The target is cytochrome c556 from Thiotrichaceae.

Target sequence: MKLSRILLTIALTSAVAFTATAHGDKKDKSPEGQAAKYRHNVFGMIGYHFGPMGDMIKGKSDYNKDTFSKNADALASLAVLAQNGFEVEGTVKGSRAKKKIWEEKDKFDAGIKMFADNTAALATQAKSGDMAAIKPAFLKVADDCKQCHKSYRAKKK

Starting minibinder: MSLADYIDKNKLSIIYKDENGKIKLSDFGDDDDDDDDVELSDEEAKEFLKEYLPDFLEKWEAAQ

Structure prediction before any mutation:
Amino acid sequence: MKLSRILLTIALTSAVAFTATAHGDKKDKSPEGQAAKYRHNVFGMIGYHFGPMGDMIKGKSDYNKDTFSKNADALASLAVLAQNGFEVEGTVKGSRAKKKIWEEKDKFDAGIKMFADNTAALATQAKSGDMAAIKPAFLKVADDCKQCHKSYRAKKK
Amino acid sequence: MSLADYIDKNKLSIIYKDENGKIKLSDFGDDDDDDDDVELSDEEAKEFLKEYLPDFLEKWEAAQ
């Protein structure tokens, strides 16, 4: 009885809090703000997995097949999820995403799909442990990152 | 066709021809700051391509 009332009260309070935060809370709860936060988080995770792979490829750290493959698998999954971050049109203050994304959305979608396809191919090559196959696959992904950033991401300031 | 021009024609971004006609290599797997990019000689660019994009290099060599 008391636990059920508490849970019901929390649920109703959560619904009210949801509405209240839409009234200009510093946390941006708009669809555009939520999408910008999603993009920030997913690309942060992409960088977390991609960086150690790059270090191994460049010889900055020792190559480990299992570690590389684990990061490649995570990267491929995150690349699929990253596509979701651009479904809501528009950007917000503080986001580095350019309006150009939505001005040429068909081209952008093809590019982010290519990124997802190339990360999947990299994850496949990573399982082989064959560096002669891995290096070209990795470079294609790295080139996708640079191409997308040059076209669609504002420079740091 | 020079290697720099071939790289530019094929619109690569990790290795590219800059506004001064120089071959540049981005630090891949790291940050996006172009100021950290390294200038490569033609021989350094060929060594990079042989290691990372051997089919690309072979196509350029075949076209010479």
């Amino acid at each position: 009885m008391k636990l059920s009332r508490i849970l019901l009260t929390i649920a109703l309070t959560s619904a009210v809090a949801f509405t209240a935060t839409a009234h200009g809370d510093k946390k941006d709860k708009s669809p555009e703000g939520q999408a910008a936060k999603y993009r920030h988080n997913v690309f942060g995770m992409i960088g977390y997995h991609f960086g150690p792979m790059g270090d191994m490829i460049k010889g900055k750290s020792d190559y480990n097949k299992d570690t590389f493959s684990k990061n490649a698998d995570a990267l491929a999954s995150l690349a699929v999820l990253a596509q979701n971050g651009f479904e809501v049109e528009g950007t917000v203050k503080g986001s580095r995403a350019k309006k150009k994304i939505w001005e040429e959305k068909d081209k952008f979608d093809a590019g982010i799909k290519m990124f997802a396809d190339n990360t999947a191919a990299l994850a496949t090559q990573a399982k082989s442990g064959d560096m002669a196959a891995i290096k070209p696959a990795f470079l294609k992904v790295a080139d996708d990152c640079k191409q997308c950033h040059k076209s669609y991401r504002a420079k740091k300031k | 066709m020079s290697l720099a021009d071939y790289i530019d024609k094929n619109k690569l971004s990790i290795i590219y021809k800059d506004e001064n006609g120089k071959i540049k290599l981005s630090d891949f797997g790291d940050d996006d700051d172009d100021d950290d990019d390294v200038e490569l000689s033609d021989e350094e660019a060929k060594e990079f391509l042989k290691e990372y994009l051997p089919d690309f290099l072979e196509k350029w060599e075949a076209a010479q």

All structures and binding effects here are computed, not measured, and may be mistaken.

D34L/L53Q is predicted to destabilize the complex relative to the start, which remains the working design. Binder Asp34 only grazes target Lys146, and leucine finds no lasting partner. Gln53 still rests on target Leu139, but its polar amide may suit that greasy neighbor less well than leucine does.

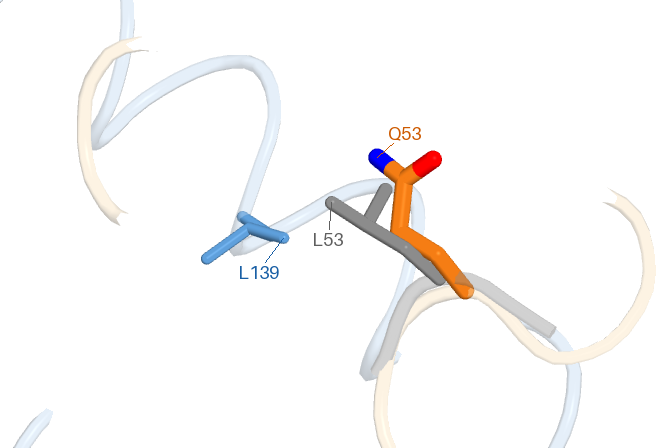
L53Q beside target Leu139, with the old side chain gray, the new one orange and target residues blue. Each close-up shows one of several predicted models, with close polar atoms joined by dashes; the discussion ignores those that don't recur across predictions.

For S13F/Y52N, the prediction is strong destabilization, with no reliable binding arrangement. In the working design, loop residue Ser13 sits against target Lys146 and Gln147 while its backbone hydrogen-bonds to Asp143. Binder Tyr52, in the second helix, covers target Ile57, Lys135 and Leu139. Phenylalanine could crowd the first site, and asparagine could leave the second exposed.

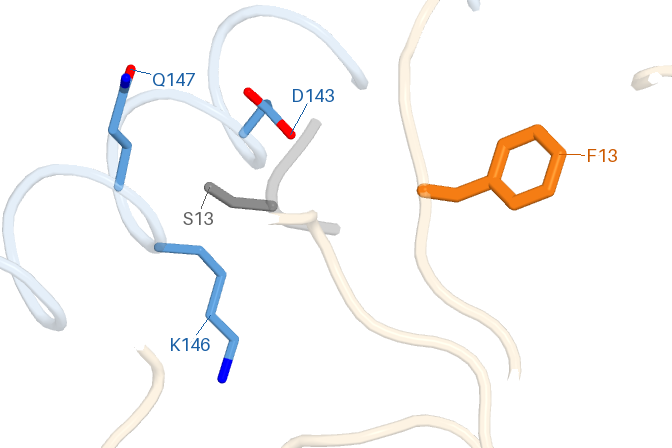
S13F near target Asp143, Lys146 and Gln147, with the mutant laid onto the working design's pose.

S26D/F48I is predicted to destabilize the complex greatly, leaving the binder's placement uncertain. Binder Ser26 normally lies against target Lys146, and Phe48 against target Leu139. Aspartate might seem a natural partner for lysine, but any benefit could be outweighed by a poor fit or by losing the phenyl ring.

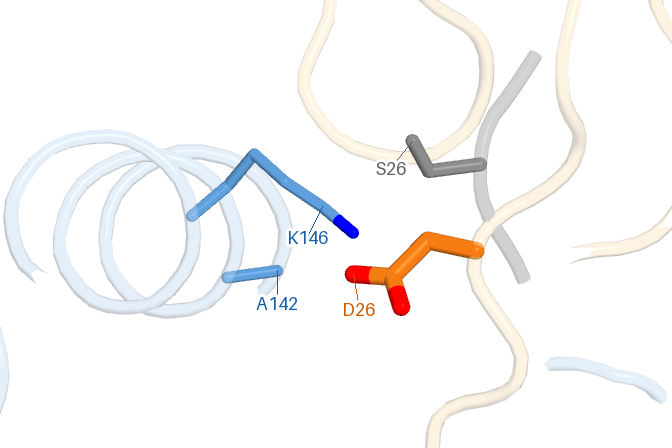
S26D with target Ala142 and Lys146.

The mutant D27N/Y52L is predicted to be far less stable in complex, and it has no dependable pose. Asparagine lacks the charge behind binder Asp27's salt bridge to target Lys58. Leucine is hydrophobic but may be too short to span the patch under Tyr52.

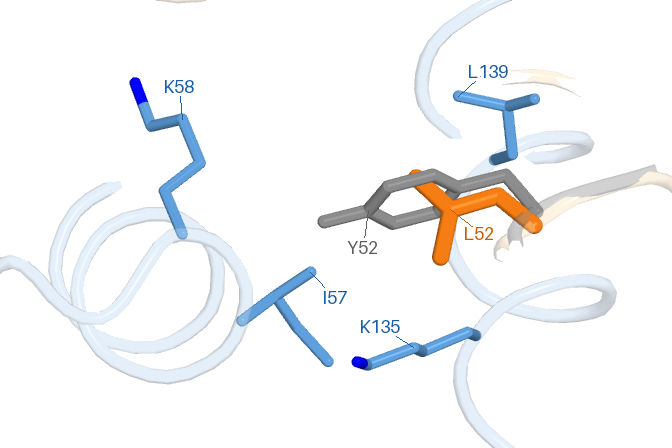
Y52L near target Ile57, Lys58, Lys135 and Leu139, with the mutant laid onto the working design's pose.

With F28M/Y52R, the predicted destabilization is again severe, and the docking is unresolved. Binder Phe28 nestles among target Lys58, Phe138, Leu139 and Ala142, with a backbone hydrogen bond to Lys58. Methionine gives up that flat ring, while arginine at 52 would bring positive charge to a largely nonpolar patch beside target Lys135.

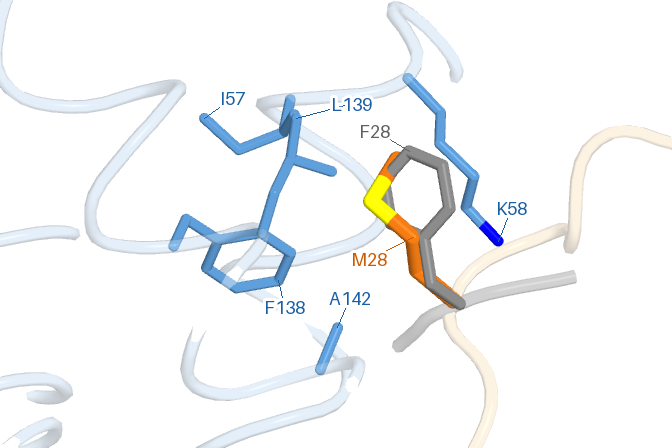
F28M among target Ile57, Lys58, Phe138, Leu139 and Ala142.

L12N/Y52F is predicted to stabilize the complex and becomes the working design. Phe52 keeps tyrosine's contacts with target Ile57, Lys135 and Leu139, suggesting that the hydroxyl is dispensable. Asn12 brushes target Asp143, as leucine did, and also Gln147, polar surroundings that may suit an amide. The gain comes even though binder Ser13 slips off Gln147 and binder Ile14 loses a backbone hydrogen bond to Asp143.

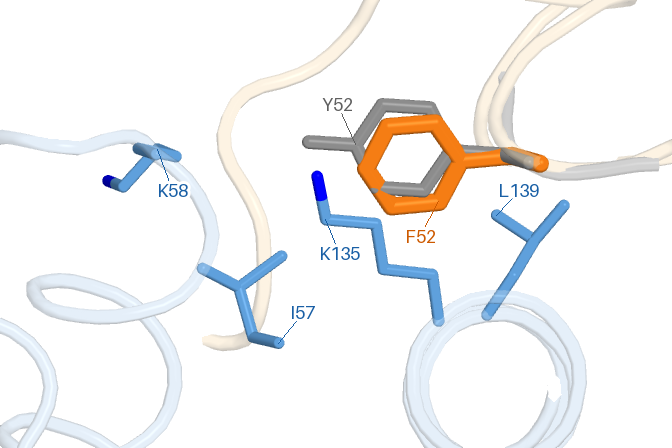
Y52F with target Ile57, Lys58, Lys135 and Leu139.

N12L/G29D destabilizes the modelled complex and is dropped. Leucine's return restores binder Ile14's hydrogen bond but gives up the light touch on target Gln147. Where Gly29 skimmed target Lys146, aspartate forms a salt bridge with Lys58. It also approaches target Asp55, and repulsion between the two acids may cancel the benefit.

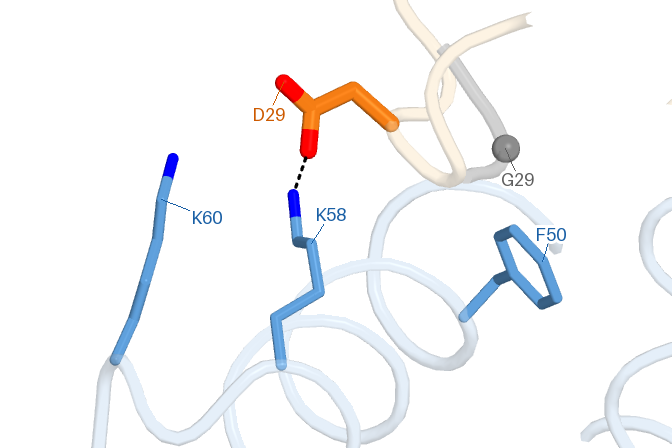
G29D near target Phe50, Lys58 and Lys60.

A large predicted destabilization follows from E51D/F52L, and no convincing pose emerges. Binder Glu51 lies along target Lys135 and pairs with its charge, which the shorter aspartate may struggle to reach. Next door, leucine removes the ring that covers target Ile57 and Leu139.

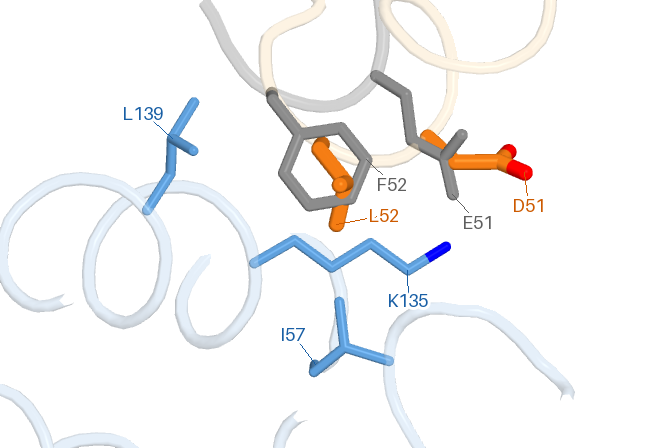
E51D/F52L with target Ile57, Lys135 and Leu139.

D31N/F56L stabilizes the predicted complex, and both substitutions are carried forward. Asp31 hardly reaches target Lys146, whereas Asn31 engages it through a backbone hydrogen bond. Binder Asp34 gains a salt bridge to the same lysine and Ser13 returns to target Gln147, though Phe28 leaves target Leu139. Neither residue at 56 holds a steady target contact, so any effect there is presumably indirect.

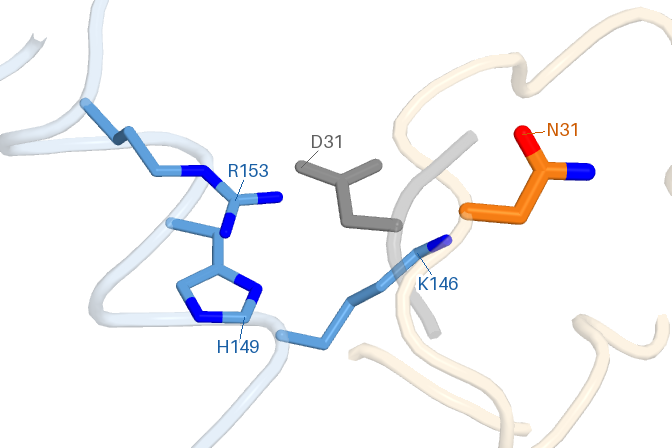
D31N near target Lys146, His149 and Arg153.

N12L/S13Q is predicted to destabilize the complex sharply. Asn12 now rests on target Asp143, which leucine scarcely touches. Gln13 keeps a backbone hydrogen bond to Asp143 but loses those made by serine's hydroxyl, and binder Lys11 loses its backbone bond to target Gln147. A short polar side chain seems to fit this spot better than a long one.

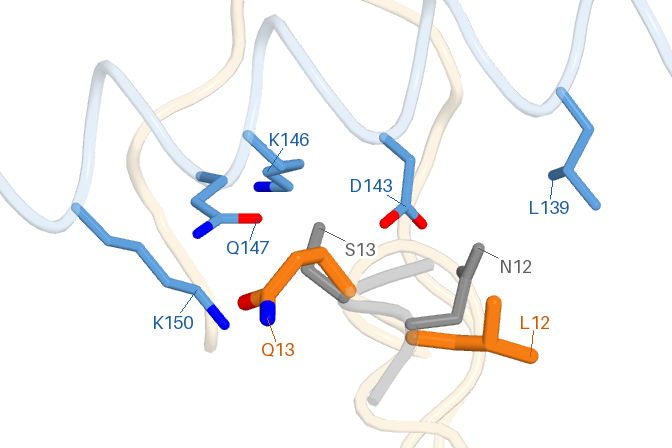
N12L/S13Q with target Leu139, Asp143, Lys146, Gln147 and Lys150.

D27E/F52M lowers the predicted stability of the complex. Glu27 keeps its charge but abandons target Lys58 for target Ile10. Met52 retains phenylalanine's partners and adds target Leu3, yet binder Glu51 no longer lies along Lys135, and binder Asn31 loses its bond to Lys146. A new salt bridge from binder Asp37 to Lys146 apparently does not compensate.

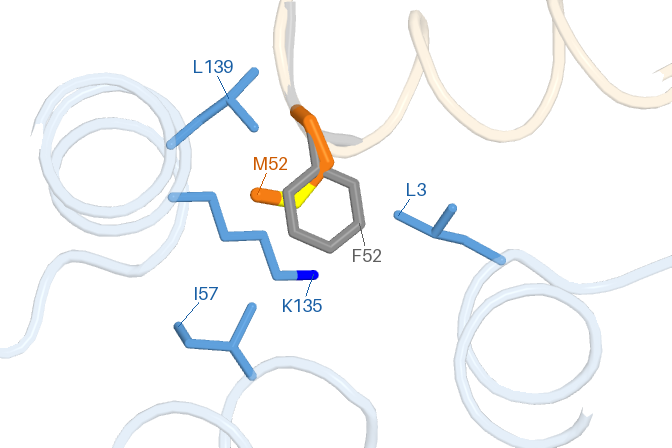
F52M with target Leu3, Ile57, Lys135 and Leu139, with the old binder laid onto the new pose.

For S13T/I14K, the model predicts a much less stable complex. Threonine preserves serine's contacts, so suspicion falls on Lys14, although it is not tested alone. Ile14 fits among target Leu139, Ala142, Asp143 and Lys146, while lysine loses the Asp143 contact and brings its charge near Lys146. Binder Asn31's bond to Lys146 and binder Asp32's salt bridge to target Arg96 also disappear.

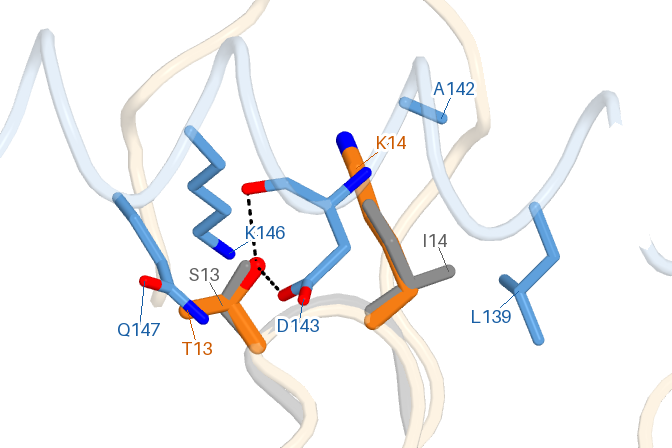
S13T/I14K with target Leu139, Ala142, Asp143, Lys146 and Gln147.

D32Y/D34N is predicted to stabilize the complex and takes over as the working design. Asp32 gives up salt bridges to target Arg96 and Arg153, and Asp34 those to Lys146 and Lys150. Asn34 has no steady partner, but Tyr32 settles against target Cys145 and Lys146. The binder shifts, its Asp33 picks up Arg96, and its Ser13 and Phe28 gain backbone hydrogen bonds to Lys146 and Lys58, respectively. Packing and hydrogen bonding may repay the lost charge pairs, which are often weak when exposed to water.

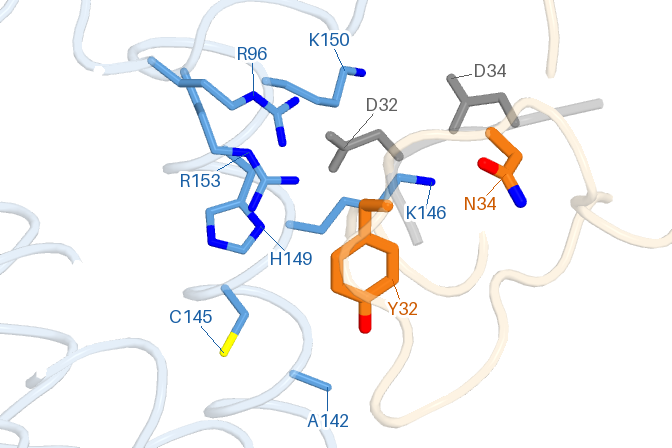
D32Y/D34N near target Arg96, Cys145, Lys146, Lys150 and Arg153.

S13W/S26N brings a steep predicted destabilization and no trustworthy pose. Both binder serines now hydrogen-bond to target Lys146, and Ser13 also bonds to Asp143. Tryptophan is probably too bulky for this close approach, and asparagine may not reproduce the geometry of Ser26.

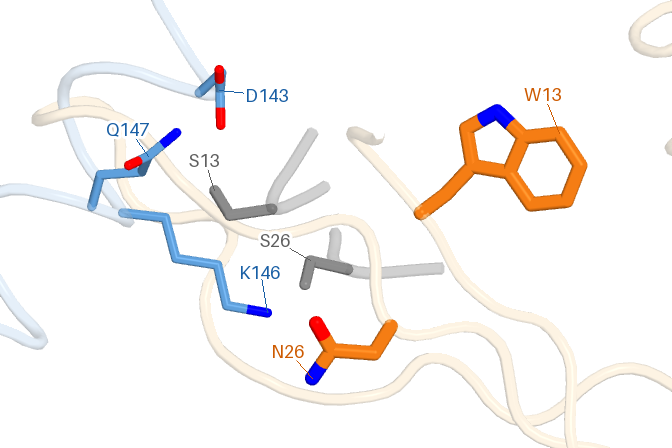
S13W/S26N near target Asp143, Lys146 and Gln147, with the mutant laid onto the working design's pose.

F28Y/N31G is predicted to destabilize the complex. Tyr28 stays on target Lys58 and Phe138 but loses Ile57, Ala142 and the backbone bond to Lys58, perhaps because its hydroxyl displaces the ring. Gly31 merely brushes target His149, where Asn31 had a backbone hydrogen bond to Arg153, and may also loosen the loop.

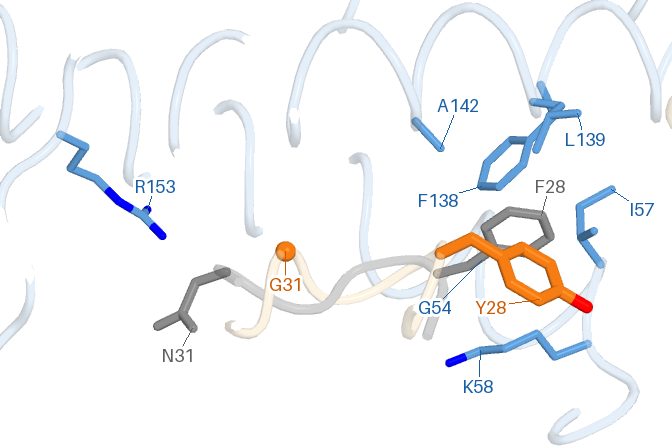
F28Y/N31G near target Ile57, Lys58, Phe138, Ala142 and Arg153.

With I14Y/F28E, the complex is predicted to be heavily destabilized, and the binder finds no clear seat. Tyrosine may overfill Ile14's place between target Leu139 and Lys146. Glutamate replaces the Phe28 ring with a charge, probably a poor match for target Ile57, Phe138 and Ala142.

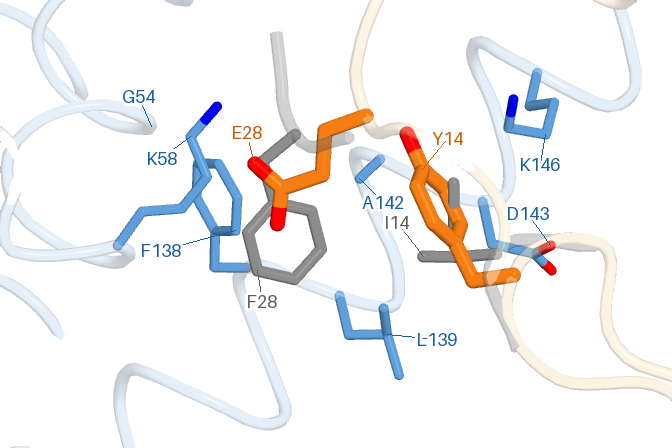
I14Y/F28E near target Lys58, Phe138, Leu139, Ala142, Asp143 and Lys146.

The best design carries L12N/D31N/D32Y/D34N/Y52F/F56L. It is predicted to form a far more stable complex than the start, with a confidently modelled interface.

Its sequence: MSLADYIDKNKNSIIYKDENGKIKLSDFGDNYDNDDDVELSDEEAKEFLKEFLPDLLEKWEAAQ

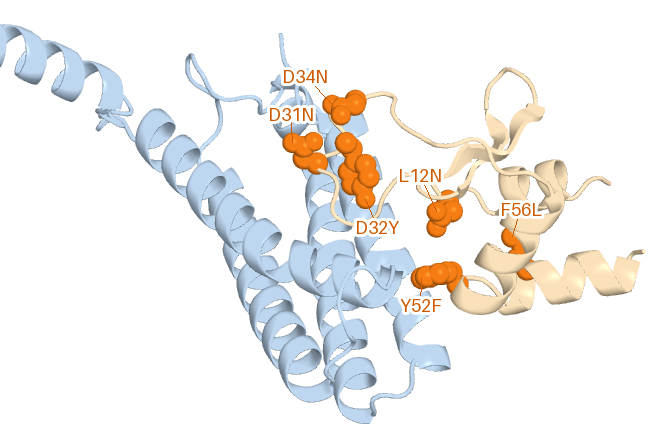
The whole final complex, with the target pale blue, the binder pale orange and side chains that differ from the start as orange spheres.

Because substitutions come in pairs, individual preferences are inferences. The predictions favor hydrophobic cover for target Ile57, Phe138, Leu139 and Ala142, supplied by binder Ile14, Phe28, Phe48, Phe52 and Leu53. Around target Asp143, Lys146 and Gln147, they favor compact polar residues at binder positions 12, 13 and 26, with Tyr32 packed nearby and Asn31 reaching target Arg153. Acids work where they are well placed: binder Asp27 at Lys58, Glu51 at Lys135, Asp33 at Arg96 and Arg153, and Asp37 at Lys146.

The modelled results argue against bulk at binder position 13, charge at 14, 28 or 52, losing the rings at 28, 48 or 52, and an acid near target Asp55. Although this surface is rich in positive charge, a close fit appears to matter more than extra salt bridges.